User: The target is the molybdopterin synthase catalytic subunit from Alphaproteobacteria: MRLVAVQEQDFDAGALLARLNSAGTGGMASFTGIVRQLPGGGLRALRLEHYPGMTEKALERLADEAEARWELTGCVIIHRVGRLEPGQNIVFAAASSAHRGDALAATAYLIDQLKTRAPFWKAEEMESGATHWVEAREADDEATAAWSETANATNLPRGQGRL

The starting nanobody, numbered sequentially along its chain: QVQLQESGGGLVQPGGSLRLSCAASGFTISDYLMSWVRQAPGEGREWVSSIEAEDGDTYYADSVKGRFTIARDNVKNTLYLLMDSLKSDDTAVYYCARWVASTGSQSWGQGTQVTVSS

Predicted complex (target, then binder):
């Protein structure tokens, strides 16, 4: 079972997990990302946009990589776009496998790679009425350049728990 | 220090052409997903076009496909947007953007104004 989507609509994590429980599944793991309030408060909503074509391709590639690295019975990535308020769902990532270790490792891989591999852009809509587009910092740019290589992805377990 | 400097905007009649430039410093543009994004008066930002790192695959919004061309010059470290068959709906501030993987956000330039007026 495989599902990769970029959508405005919310998702039902319970229903998606029920679908992942297919024949031969021994374990499932999932992550639900939720919009957080800013540390000082004041966030009314997050407006999230994707890069049409490119974002979908990046998510499909992540699912392909997870399926190639681990023995999965299911793989789900759903990322929302549009206007999202604090407390609302933003992303769901999940994997199922005959093996507990593969399900956990694949889900961790998807979450870890998602932020760095799938391009999105966002604005913060403040309770004050102000809207500003989120900007990167110079120190983050240097870390990104060092971190974007495949070598960082190899820190995740490969093929563990294939018993 | 990362900097993005847009130029080449101006006033043009419908059907006209412009070439926008974005001079980049502090990083190599071919290493990053680079984009043009525009903002019309009173509206949010709208994605226009992107060019991928390495392979250089290009992508366009439906509203500009066939009329606009994104390109980069790796020697000059400069991103371009060639704009043909301009319409009044293309009036906006055009921003150059670099996607930054570690934060999942962008470095933005200051923008250049394009005005298409009959």
């Amino acid at each position: 079972m495989r599902l990769v989507a970029v959508q405005e609509q919310d998702f039902d994590a319970g229903a998606l997990l029920a679908r992942l429980n297919s024949a031969g599944t021994g374990g499932m793991a999932s992550f639900t990302g939720i919009v957080r309030q800013l540390p000082g408060g004041g966030l009314r909503a997050l407006r999230l946009e994707h890069y049409p074509g490119m974002t979908e391709k990046a998510l499909e590639r992540l699912a392909d990589e997870a399926e190639a690295r681990w023995e999965l019975t299911g793989c789900v990535i759903i990322h929302r776009v549009g206007r999202l308020e604090p407390g609302q769902n933003i992303v769901f990532a999940a994997a199922s496998s005959a093996h507990r270790g593969d399900a956990l490792a694949a889900t961790a891989y998807l979450i870890d790679q998602l932020k760095t591999r799938a391009p999105f852009w966002k604005a913060e809509e403040m309770e004050s009425g102000a809207t500003h587009w989120v900007e990167a910092r110079e120190a983050d740019d240097e870390a990104t350049a060092a971190w974007s290589e495949t070598a960082n992805a190899t820190n995740l377990p490969r093929g563990q728990g294939r018993l | 220090q990362v900097q993005l400097q847009e130029s080449g905007g101006g006033l043009v009649q419908p059907g006209g052409s412009l070439r926008l430039s974005c001079a980049a410093s502090g990083f190599t543009i071919s290493d990053y997903l680079m984009s043009w994004v525009r903002q019309a008066p009173g509206e949010g930002r709208e994605w226009v076009s992107s060019i991928e790192a390495e392979d250089g695959d290009t992508y366009y919004a439906d509203s500009v496909k066939g009329r606009f061309t994104i390109a980069r010059d790796n020697v000059k470290n400069t991103l371009y947007l060639l704009m043909d068959s301009l319409k009044s709906d293309d009036t906006a501030v055009y921003y150059c953007a670099r996607w930054v993987a570690s934060t999942g956000s962008q470095s933005w330039g200051q923008g250049t104004q394009v005005t298409v007026s009959s």

Reply: Every structure and binding outcome here comes from prediction, not measurement.

User: The first step is Asp55Glu/Gln106Pro. Binder Asp55 has no steady contact, while Gln106 in CDR3 lies against target Trp121 and hydrogen-bonds to Tyr51 and the Phe120 and Ala136 backbones. Is binding gained or reduced?

Reply: Gained, in the prediction, making this the parent. Pro106 gives up the bonds to target Tyr51 and Phe120 but keeps the other contacts. Binder Trp99 picks up target Tyr51, and binder Ser105 meets target Glu135. Proline may stiffen the loop, though its effect is not separated from that of Glu55, which has no steady partner.

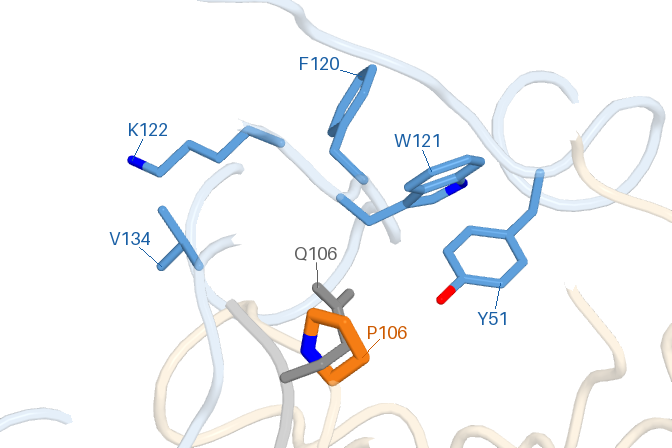
Gln106Pro near target Tyr51, Phe120 and Trp121, with the old side chain gray, the new orange and target residues blue. Here and below, any dashes link polar atoms that lie close in one sampled model; the discussion ignores those that don't recur across predictions.

User: Ser102Thr/Pro106Gly replaces that proline and a serine grazing target Thr116 and Thr144. Does it hurt binding?

Reply: Yes, predicted binding suffers badly, and no reliable pose emerges. Glycine may loosen the loop, but either change could be responsible.

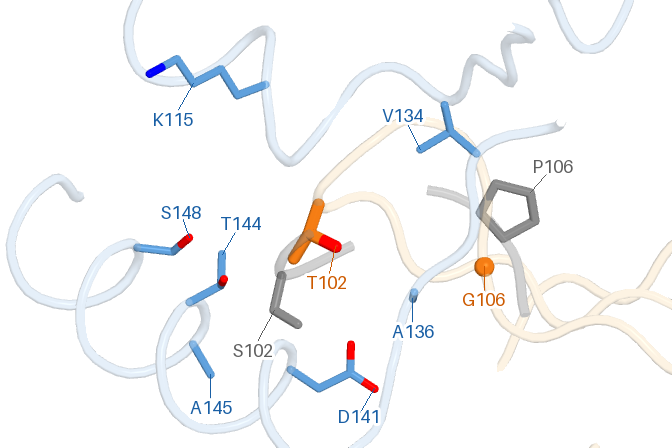
Ser102Thr/Pro106Gly laid onto the parent's pose, near target Ala136 and Thr144.

User: Binder Leu33 in CDR1 rests on target Tyr51 and Pro119. What is the expected affinity change for Leu33Asp?

Reply: A decrease. Asp33 touches target Met54 instead, and binder Tyr59 and Trp99 each lose a hydrogen bond, despite new contacts elsewhere. A charge probably suits this nonpolar patch poorly.

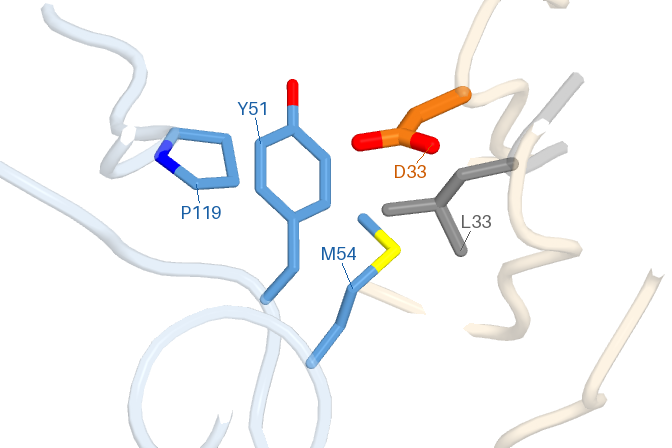
Leu33Asp beside target Tyr51, Met54 and Pro119.

User: Binder Trp99 in CDR3 covers target Tyr51 and Arg117 through Pro119, and bonds to the Phe120 backbone. Trp99Thr: gain, loss, or wash?

Reply: A large predicted loss, with no dependable pose. Threonine is probably too small to cover the surface the indole ring spans.

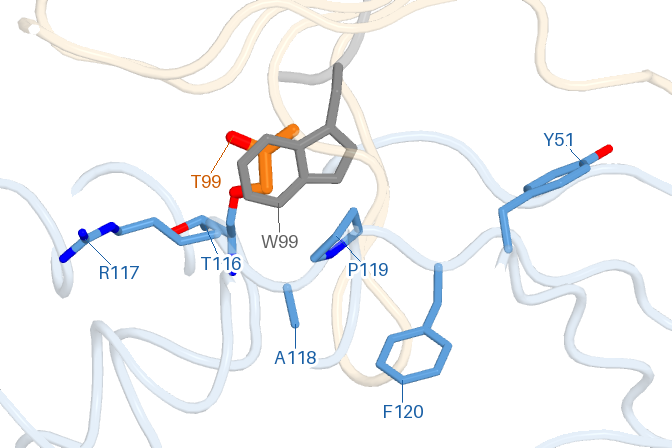
Trp99Thr with target Tyr51 and Thr116 through Phe120.

User: Trp99Met/Val100Met replaces the same tryptophan and a valine touching target Ala136. Is binding gained or reduced?

Reply: Sharply reduced, by prediction, and the binder's placement is uncertain. A flexible hydrophobic chain may be no substitute for a flat ring, though Met100 could contribute.

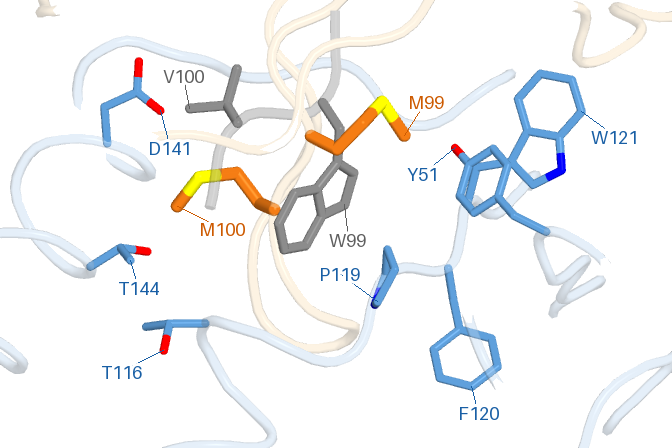
Trp99Met/Val100Met near target Tyr51, Pro119 and Trp121.

User: In CDR3, Ala101 brushes target Lys115 and Thr116, and Ser105 meets target Glu135. Before I order Ala101Pro/Ser105Ala, does it hurt binding?

Reply: No, it is predicted to help, and it becomes the parent. Both positions keep their partners, so contacts don't explain the gain.

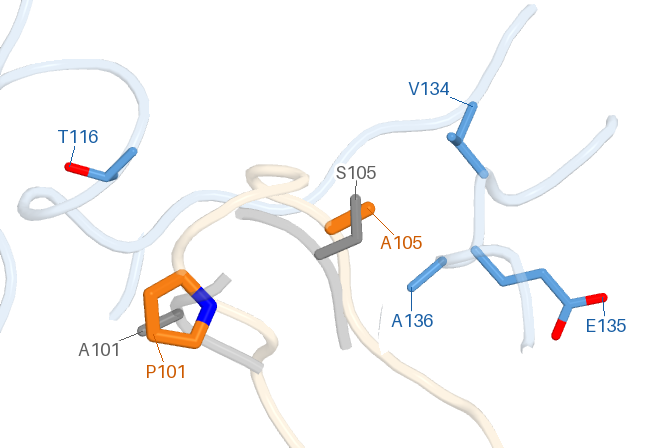
Ala101Pro/Ser105Ala near target Thr116 and Glu135.

User: Ser50Leu/Pro101Gln replaces a CDR2 serine against target Met54 and the proline skimming target Lys115 and Thr116. What is the expected affinity change?

Reply: A large decrease. Leu50 reaches target Tyr51 and Met54 while Gln101 stays peripheral, but binder Trp47 loses target Met54 and binder Leu33 loses target Pro119. Leucine may crowd its neighbours, though this step doesn't isolate it.

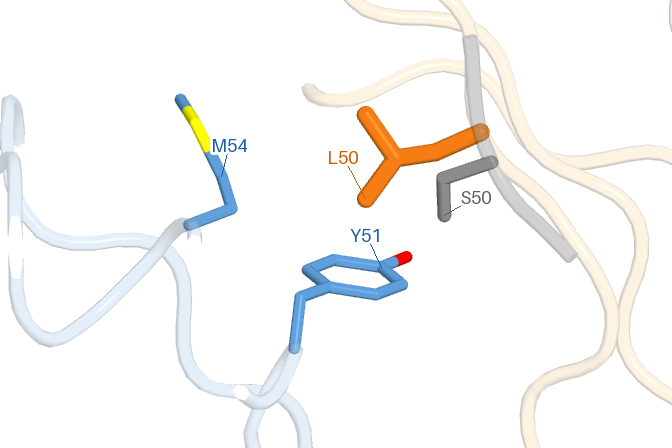
Ser50Leu beside target Tyr51 and Met54.

User: Binder Ser102 grazes target Thr116 and Asp140, and binder Thr103 contacts target Ala136. Ser102His/Thr103His: gain, loss, or wash?

Reply: A predicted loss, in a different pose. His102 and His103 form backbone bonds with target Lys115 and Lys122 respectively, and His103 lies along target Phe120 through Lys122. The larger rings may not fit the parent's arrangement.

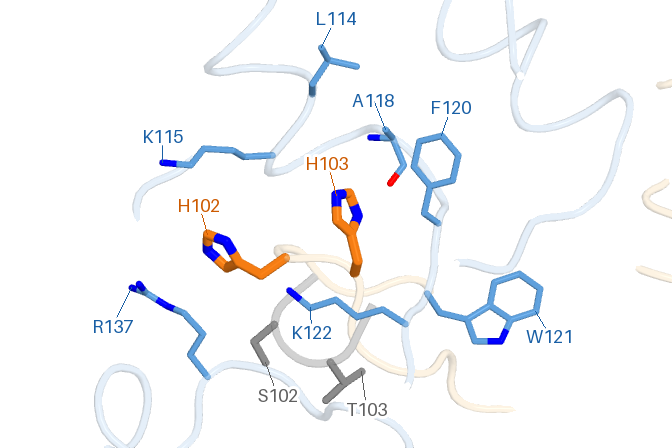
Ser102His/Thr103His near target Lys115 and Lys122, with the parent laid onto the new pose.

User: Binder Tyr59 in CDR2 leans on target Met54 and hydrogen-bonds to Lys57. Is binding gained or reduced with Tyr59Leu?

Reply: Greatly reduced in the prediction, without a trustworthy pose. Leucine lacks the ring and hydroxyl that probably serve those partners.

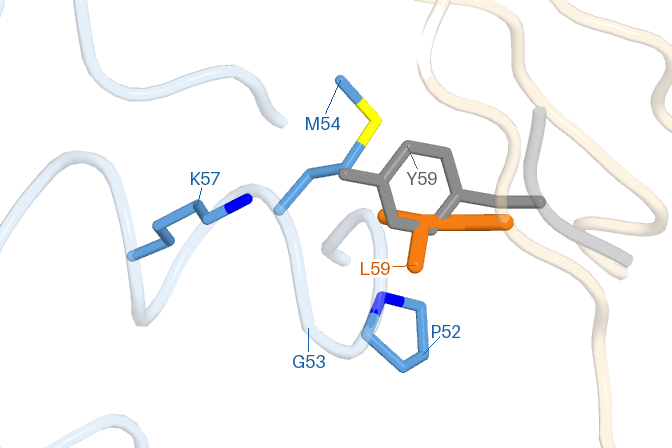
Tyr59Leu near target Met54 and Lys57.

User: Binder Ser35 in CDR1 only just reaches target Tyr51. Does Ser35Met hurt binding?

Reply: Yes, modelled binding falls steeply, and no clear pose remains. There may be too little room for methionine.

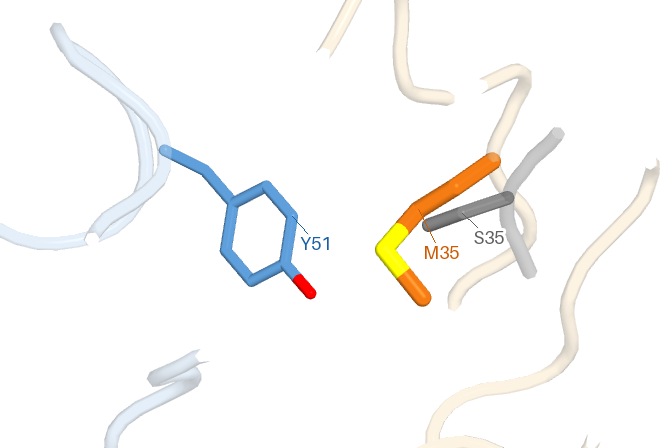
Ser35Met beside target Tyr51.

User: Thr103Lys/Ala105Tyr alters residues touching target Ala136 and Glu135 respectively. What is the expected affinity change?

Reply: A decrease. Lys103 keeps target Ala136 and adds a salt bridge to Asp140, while Tyr105 trades target Glu135 for Lys122 and Val134. That trade may cost more than the bridge returns, but the effects aren't separable.

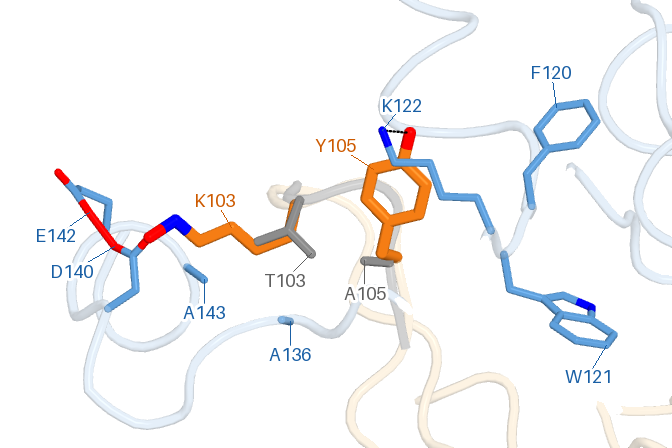
Thr103Lys/Ala105Tyr near target Lys122, Ala136 and Asp140.

User: Binder Tyr32 has no steady contact, and Pro106 meets target Trp121 and the Ala136 backbone. Tyr32Asn/Pro106Trp: gain, loss, or wash?

Reply: A heavy predicted loss. Asn32 finds no partner, and Trp106 adds target Tyr51 and a bond to the Phe120 backbone. However, binder Leu33 loses target Tyr51, and binder Trp47 loses target Pro52 and Met54. The bulk may displace them, or Tyr32 may support the fold.

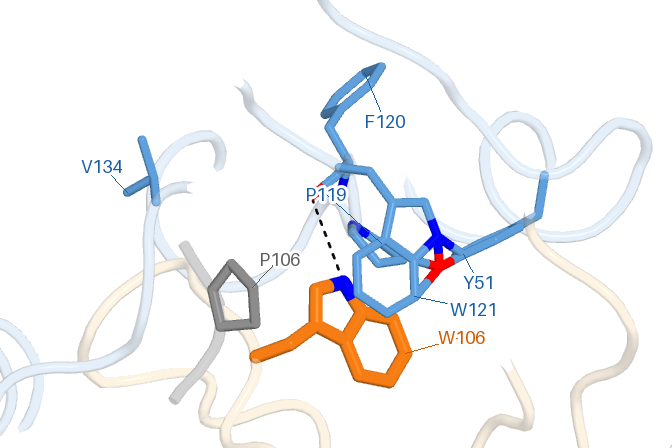
Pro106Trp near target Tyr51, Phe120 and Trp121.

User: Tyr59Trp enlarges the ring that meets target Met54 and Lys57. Is binding gained or reduced?

Reply: Much reduced, as modelled. The pose shifts, and Trp59 touches target Lys57 without the hydrogen bond or the Met54 contact. Being aromatic is apparently not enough.

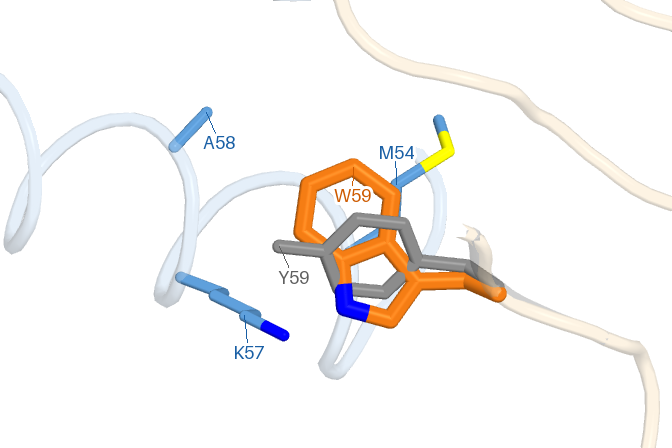
Tyr59Trp near target Met54 and Lys57, with the parent laid onto the new pose.

User: Tyr59Gln/Pro101Ala replaces that tyrosine and the proline brushing target Lys115 and Thr116. Does it hurt binding?

Reply: Yes, predicted binding suffers greatly. Ala101 settles against target Thr116. Gln59 keeps target Met54 but not the Lys57 bond, and binder Trp47 loses its Met54 contact. This fits a need for tyrosine, though losing the proline may also matter.

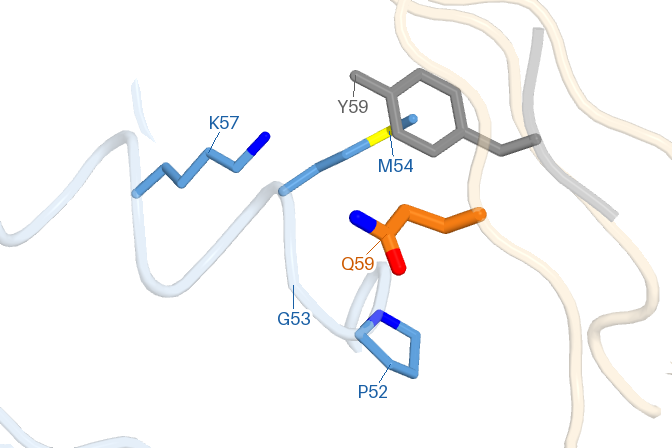
Tyr59Gln near target Met54 and Lys57.

User: Binder Gly104 in CDR3 lightly touches target Lys115 and Phe120. What is the expected affinity change for Gly104Asn?

Reply: A large increase, and this becomes the parent. Asn104 rests against target Lys115 and hydrogen-bonds to the backbones of Lys115, Ala118 and Phe120. Its amide can both donate and accept hydrogen bonds, probably anchoring the loop where glycine offers no side chain.

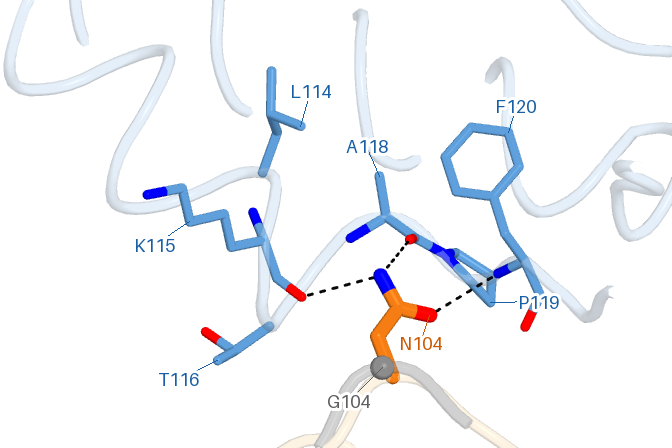
Gly104Asn with target Lys115, Ala118 and Phe120.

User: Binder Ser50 still sits against target Met54. Ser50Tyr: gain, loss, or wash?

Reply: A large predicted loss. Tyr50 contacts target Tyr51, Pro52 and Met54, bonding to the first two backbones, yet binder Trp47 loses Met54. As with leucine here, crowding seems likely.

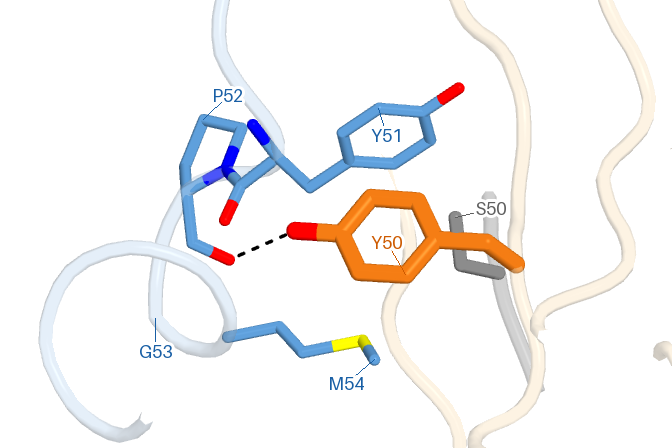
Ser50Tyr beside target Tyr51, Pro52 and Met54.

User: Binder Tyr59 now meets target Gly53, Met54 and Lys57, and binder Val100 touches target Ala136. Is binding gained or reduced with Tyr59Trp/Val100Tyr?

Reply: Strongly reduced in the prediction, with no credible pose. Tyr59Trp alone fares badly in the earlier parent, so it may suffice, and the role of Tyr100 is unclear.

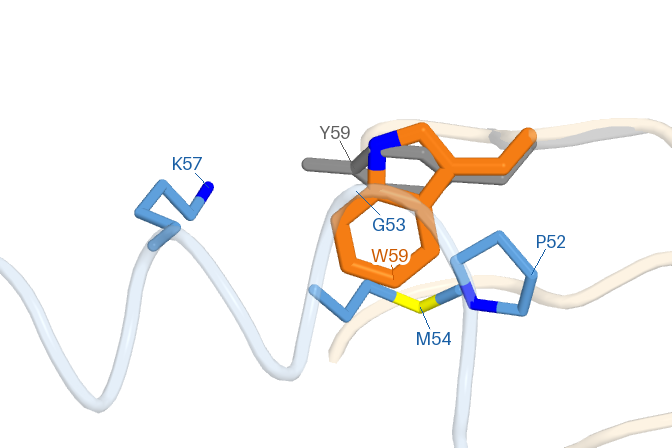
Tyr59Trp laid onto the parent's pose, near target Gly53, Met54 and Lys57.

User: Which design is best overall, and what does this target want?

Reply: The best carries Asp55Glu/Ala101Pro/Gly104Asn/Ser105Ala/Gln106Pro and has a confidently modelled interface, with predicted binding far better than the starting design's: QVQLQESGGGLVQPGGSLRLSCAASGFTISDYLMSWVRQAPGEGREWVSSIEAEEGDTYYADSVKGRFTIARDNVKNTLYLLMDSLKSDDTAVYYCARWVPSTNAPSWGQGTQVTVSS

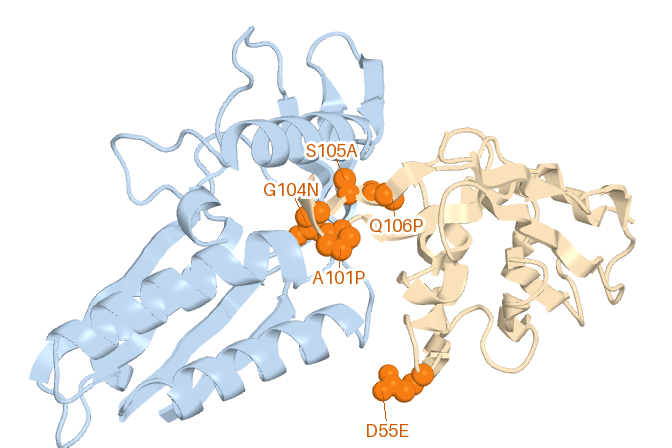
The final complex, with the target pale blue, the binder pale orange and changed side chains as orange spheres.

The predictions favor a nonpolar cover over target Tyr51, Met54 and Pro119, supplied by binder Leu33, Trp47 and Trp99. Binder Val37, Arg45, Pro106 and Trp108 surround target Trp121, while target Lys57 takes a hydrogen bond from binder Tyr59 and salt bridges from Glu52 and Asp57.

In CDR3 they favor asparagine at 104 to engage the target backbone, the only gain traced to a single change. Prolines at 101 and 106 and alanine at 105 are supported only as parts of paired changes.

They argue against aspartate at binder position 33, bulk at 35 or 50, and replacing Tyr59 or Trp99. Extra contacts alone are a poor guide: every variant seen to lose the contact between binder Trp47 and target Met54 is predicted to bind worse, whatever it adds elsewhere.